Engineer: The target is a HicB family antitoxin from a type II toxin-antitoxin system of Runella, and the binder is an antibody Fv.

The target sequence is: MKAYPYLYRWAETYGKVEFGKLEDAEGTVRCIDETGTVFESPKKVKDLDAALKMAEEAIYEWFEVNDPDELDD

The starting design is: VH: QVQLQESGPGLVKPSQTLSLTCSFSGFSLTSDDVGVGWIRQPSGKGLEWLAHINSKDKKKYNPSLKSRLTISKDTSKNQVSLKITSVTAADTAVYFCAHLHIGKNTFDYWGQGTLVTVSS VL: DIQMTQSTSSLSASVGDRVTITCRASQSISFFLNWYQQKPGKAVKLLIYYASYLQSGVPSRFSGSGSGTDYTLTISSLQQEDFATYFCQQTRRGSWTFGQGTKLEIK

What does the site look like?

Analyst: Numbering is sequential along each chain, including VH and VL. VH lies along a target loop and strand from Thr35 to Glu40. VL covers the target's Phe39 and Pro42 and a helix bearing Met54, Glu57, Ala58, Glu61 and Glu64. Both the structures and the effect of each substitution come from computational prediction, not measurement.

Engineer: VL Arg92 forms salt bridges with the target's Glu61 and Glu64. What does Arg92Glu do?

Analyst: Predicted affinity falls sharply from the starting design, and no reliable pose emerges. Reversing the charge probably turns attraction to the acidic helix into repulsion.

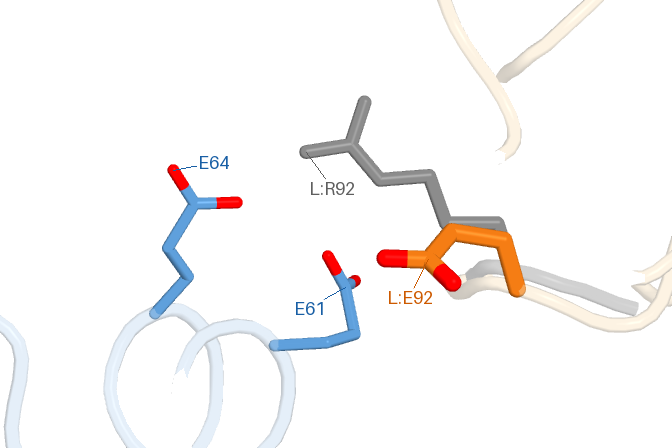
VL Arg92Glu is overlaid on the earlier pose, with the old side chain gray, the new one orange, and target Glu61 and Glu64 blue. In every panel, a dashed line is a polar contact in that particular model; the text follows the consensus of the predictions, so the two can differ.

Engineer: VL Tyr49, in the framework, rests against target Pro42 and hydrogen-bonds to the Lys43 backbone. What about Tyr49Asp?

Analyst: It scores far below the starting design and cannot be placed with confidence. Aspartate likely lacks both the surface to cover the proline and the reach for that bond.

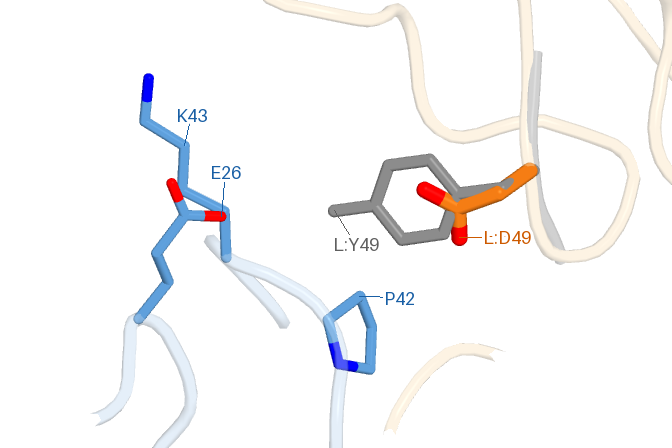
VL Tyr49Asp is overlaid on the earlier pose near target Glu26, Pro42 and Lys43.

Engineer: VH Lys104, in CDR-H3, makes a salt bridge with target Glu26. How does Lys104Tyr fare?

Analyst: It is predicted to bind more tightly and becomes the best design so far. The tyrosine lies against target Glu40 and Pro42 and hydrogen-bonds to the Ser41 backbone. That fit seems to outweigh losing the salt bridge and a contact between VL Tyr53 and target Val45.

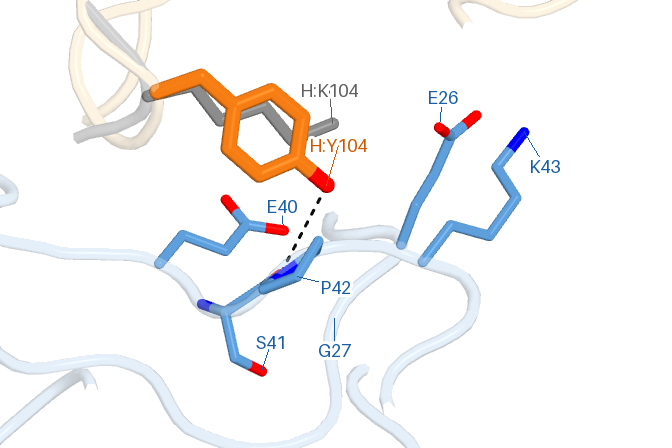
VH Lys104Tyr is shown with target Glu26, Glu40, Ser41 and Pro42.

Engineer: VH Asp33 sits near the like-charged target Glu40, and VH Gly103 shares a backbone hydrogen bond with that glutamate. What about Asp33Gln/Gly103Leu?

Analyst: This mutant scores far below the best design so far, with no dependable pose. Leucine may crowd the backbone pairing, but the two effects cannot be separated.

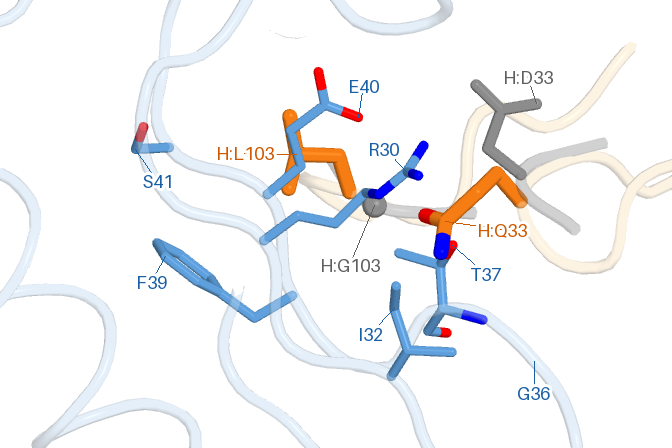
VH Asp33Gln/Gly103Leu is overlaid on the earlier pose near target Thr37, Phe39 and Glu40.

Engineer: VH Ile102 leans on target Thr37. What happens with Ile102Leu?

Analyst: It is predicted to bind much more weakly, and its placement is uncertain. Moving the side chain's branch point may spoil the local fit, though the contacts do not explain so large a loss.

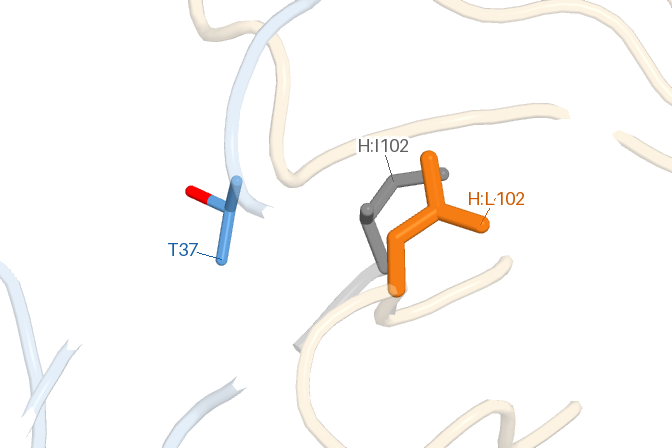
VH Ile102Leu is overlaid on the earlier pose beside target Thr37.

Engineer: And VH Gly103Glu, at the glycine that pairs with the backbone of target Glu40?

Analyst: It is predicted to be strongly deleterious, leaving no trustworthy pose. There may be little room for a side chain where the backbones meet, and this one also brings negative charge toward Glu40.

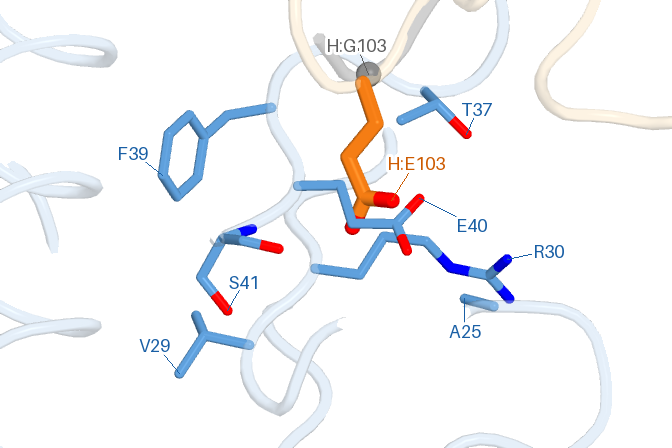
VH Gly103Glu is overlaid on the earlier pose near target Arg30, Phe39 and Glu40.

Engineer: VH Asn54 hydrogen-bonds to the target's Thr35 backbone, while VH Tyr104 touches Glu40, Ser41 and Pro42. What does Asn54Pro/Tyr104His do?

Analyst: The pair is predicted to be neutral and is not kept. Pro54 has no stable contact, and VH Asp32 loses its backbone bond to target Thr37. His104 sits against target Glu40 and bonds to the backbones of Glu40 and Ser41, which may offset those losses.

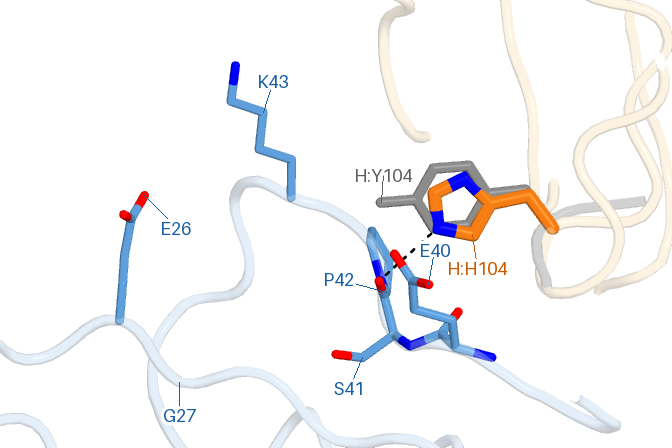
VH Tyr104His is shown with target Glu40, Ser41 and Pro42.

Engineer: VL Phe32 covers Ala58 on the target helix. How about Phe32Asn?

Analyst: It is a far poorer predicted binder, with no settled position on the target. A small polar amide probably cannot replace the ring over alanine's nonpolar surface.

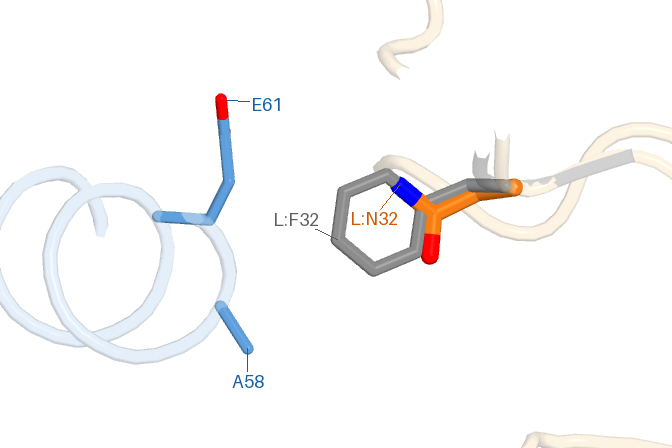
VL Phe32Asn is overlaid on the earlier pose beside target Ala58 and Glu61.

Engineer: VL Tyr50 contacts target Phe39, Pro42 and Met54 and hydrogen-bonds to the Glu40 backbone. What does Tyr50Leu do?

Analyst: Predicted affinity falls steeply, and the pose is unresolved. Leucine is hydrophobic too, so the loss suggests that this patch needs the broad ring, its hydroxyl, or both.

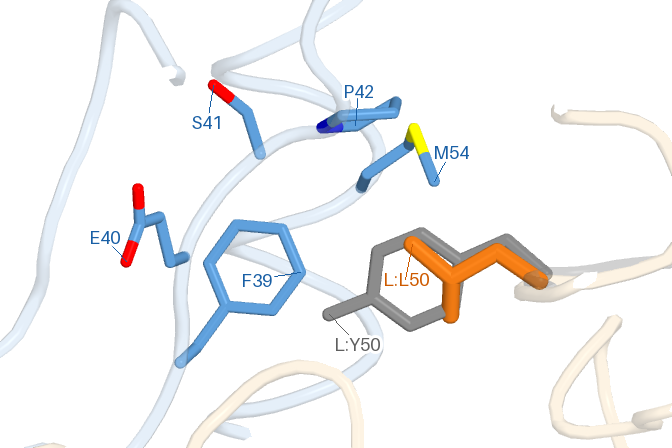
VL Tyr50Leu is overlaid on the earlier pose among target Phe39, Glu40, Pro42 and Met54.

Engineer: VH Asn54Glu/Gly103Ala changes the residues bonded to the backbones of target Thr35 and Glu40. What follows?

Analyst: The mutant scores far below the best design so far and has no reliable placement. Even a methyl group may be too much at 103, although the added charge at 54 could also be responsible.

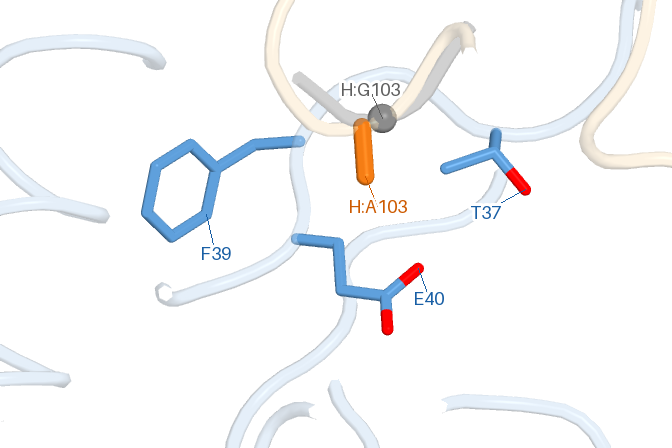
VH Gly103Ala is overlaid on the earlier pose near target Thr37, Phe39 and Glu40.

Engineer: VH Lys58 rests on target Thr35, and VH Tyr104 on Glu40 and Pro42. What about Lys58Arg/Tyr104Glu?

Analyst: It is predicted to bind far more weakly, without a credible pose. Replacing a ring with a carboxylate beside target Glu40 is a plausible cause, but the arginine's share is unknown.

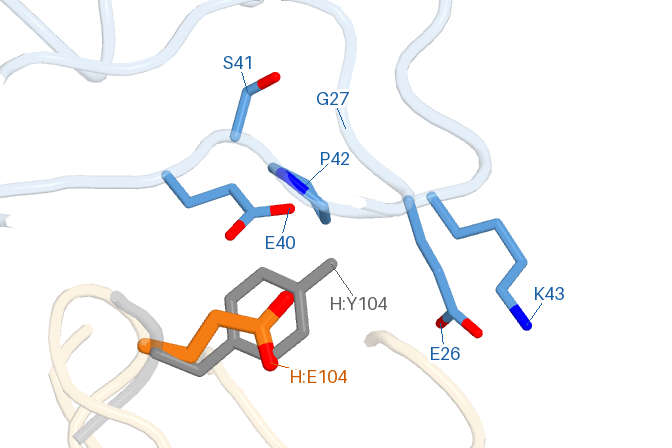
VH Tyr104Glu is overlaid on the earlier pose near target Glu26, Glu40 and Pro42.

Engineer: Back at VH Ile102, against target Thr37, what does Ile102Ser do?

Analyst: Predicted affinity rises, so Ser102 joins Tyr104 in the best design so far. Serine only grazes target Thr37 and Val38, so contacts do not explain the gain. Given the leucine result, a smaller residue may let CDR-H3 settle more easily against the strand.

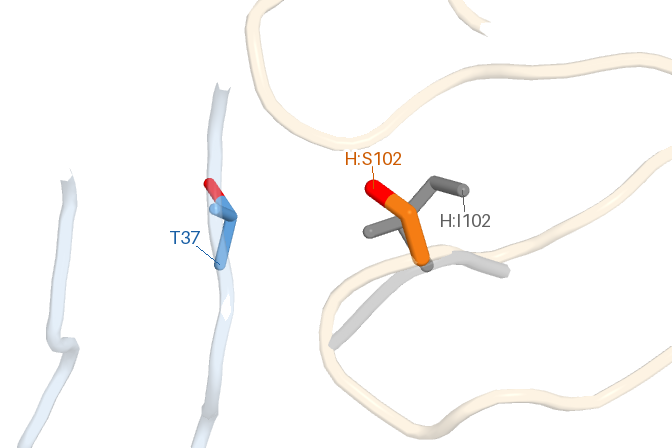
VH Ile102Ser is shown beside target Thr37.

Engineer: What about VL Tyr50Val, at the ring that covers target Phe39, Pro42 and Met54?

Analyst: It is a much poorer predicted binder, and no clear pose forms. Like leucine, valine probably leaves the patch underfilled, and its side chain cannot bond to the target's Glu40 backbone.

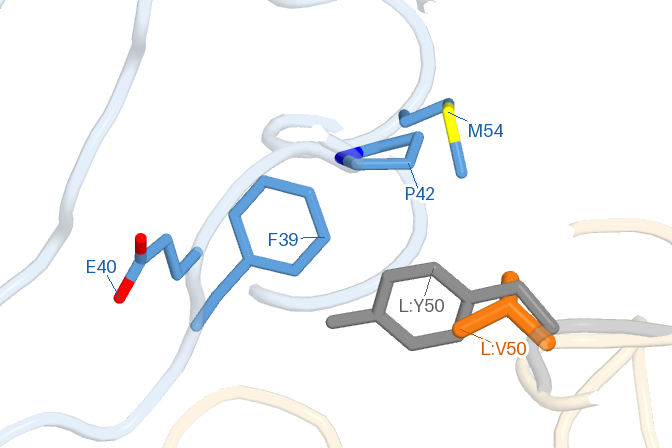
VL Tyr50Val is overlaid on the earlier pose among target Phe39, Glu40, Pro42 and Met54.

Engineer: VL Phe31 touches target Phe39, Met54 and Glu57, and VL Tyr53 touches Pro42. How does Phe31Ile/Tyr53Leu fare?

Analyst: The pair is predicted to be strongly deleterious, and its contacts are uncertain. Branched side chains may cover this surface less well than flat rings, though neither substitution can be blamed alone.

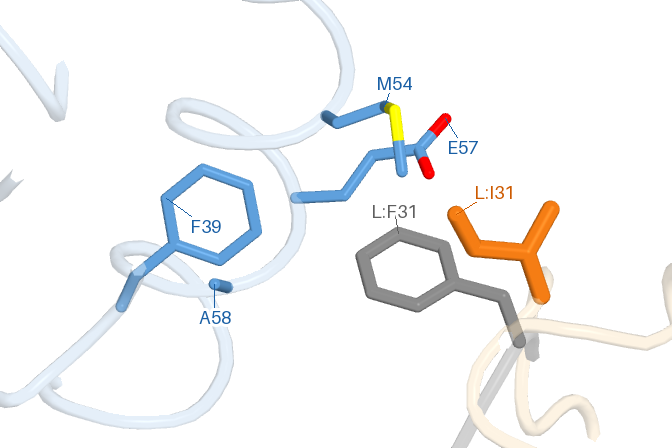
VL Phe31Ile is shown with target Phe39, Met54, Glu57 and Ala58.

Engineer: VH Asp33 lies near target Glu40, and VL Ser30 hydrogen-bonds to target Glu57. What about VH Asp33Tyr/VL Ser30Gly?

Analyst: It scores about level with the best design so far and is not carried forward. Tyr33 meets target Thr37, while Gly30 hardly reaches Glu57. VH Ser102 gains a hydrogen bond to the target's Thr37 backbone, and VH Tyr104 gains bonds to Glu40 and the Ser41 backbone. Gains on VH may balance the bond lost on VL.

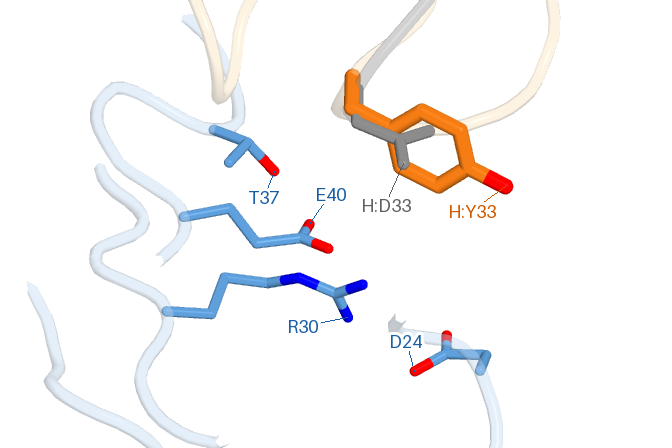
VH Asp33Tyr is shown with target Asp24, Arg30, Thr37 and Glu40.

Engineer: VH His101 just brushes target Glu40, which VH Asp33 also neighbors. What does Asp33Asn/His101Asp do?

Analyst: Predicted affinity falls a long way, with no dependable pose. Moving the negative charge to 101 could repel Glu40 or reshape CDR-H3, but the asparagine may also contribute.

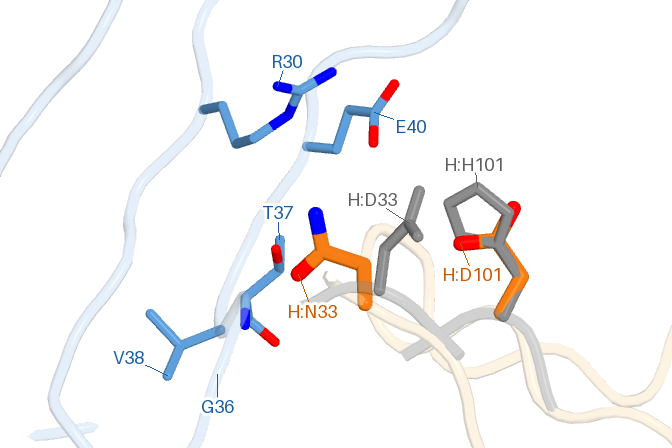
VH Asp33Asn/His101Asp is overlaid on the earlier pose near target Arg30, Thr37 and Glu40.

Engineer: And VH Lys58Glu, where the lysine rests on target Thr35?

Analyst: It is predicted to bind much more weakly and cannot be positioned reliably. The target's Glu34 is in the same loop, so charge repulsion is a likely reason.

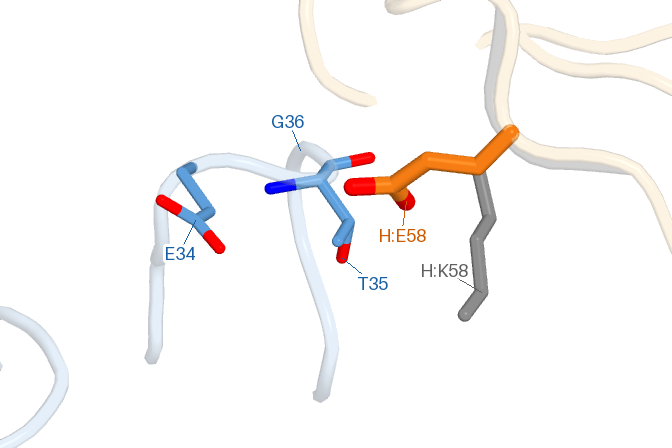
VH Lys58Glu is overlaid on the earlier pose beside target Glu34, Thr35 and Gly36.

Engineer: With VH Lys58 on target Thr35 and VH Ser102 grazing Thr37 and Val38, what does Lys58Val/Ser102Thr do?

Analyst: The pair is predicted to be beneficial, and both substitutions are kept. Val58 retains the Thr35 contact, and Thr102 hydrogen-bonds to the Thr37 backbone. VH Asp33 now touches target Thr37, VH Tyr104 bonds to target Glu40, and VL Tyr49 bonds to the target's Lys43 backbone. These compact side chains may seat the interface better, though neither can take the credit alone.

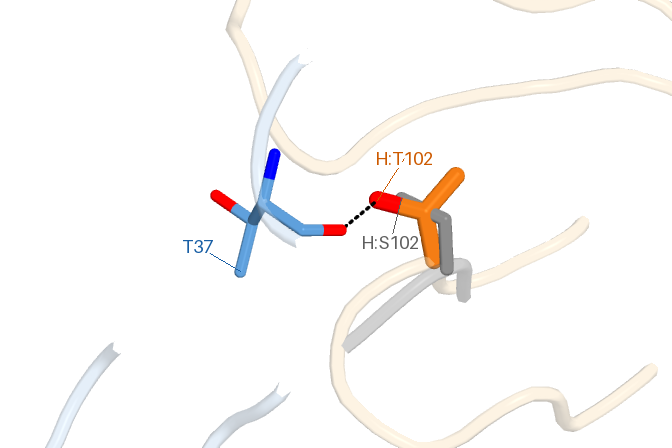
VH Ser102Thr is shown beside target Thr37.

Engineer: Which design ranks highest overall?

Analyst: The one carrying VH Lys58Val/Ile102Thr/Lys104Tyr, with VL unchanged. It scores far above the start, and its interface is predicted with confidence.

Its sequence is: VH: QVQLQESGPGLVKPSQTLSLTCSFSGFSLTSDDVGVGWIRQPSGKGLEWLAHINSKDVKKYNPSLKSRLTISKDTSKNQVSLKITSVTAADTAVYFCAHLHTGYNTFDYWGQGTLVTVSS VL: DIQMTQSTSSLSASVGDRVTITCRASQSISFFLNWYQQKPGKAVKLLIYYASYLQSGVPSRFSGSGSGTDYTLTISSLQQEDFATYFCQQTRRGSWTFGQGTKLEIK

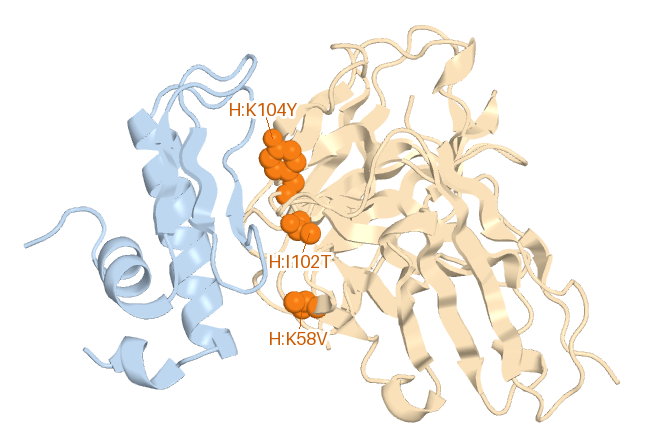
The whole complex is shown with the target pale blue, the binder pale orange, and side chains that differ from the start as orange spheres.

Engineer: What does this target want from a binder?

Analyst: On VL, the predictions favor aromatic rings over the target's Phe39, Pro42, Met54 and Ala58. Tyr49, Tyr50 and Phe32 each have support from single substitutions, while Phe31 and Tyr53 have it only as a pair. They also favor positive charge facing target Glu61 and Glu64, supplied by VL Arg92 and its untested neighbor Arg93.

On VH, they favor close hydrogen bonding to the target backbone from Thr35 to Glu40. That means glycine at 103, a small hydroxyl-bearing residue at 102, and a ring such as tyrosine at 104. Valine suits 58, at least alongside Thr102.

The predictions argue against trading the VL rings for smaller side chains, putting leucine at VH 102 or adding a side chain at VH 103. They also disfavor new acidic residues facing this glutamate-rich site, since every mutant that introduces one is predicted to bind far more weakly.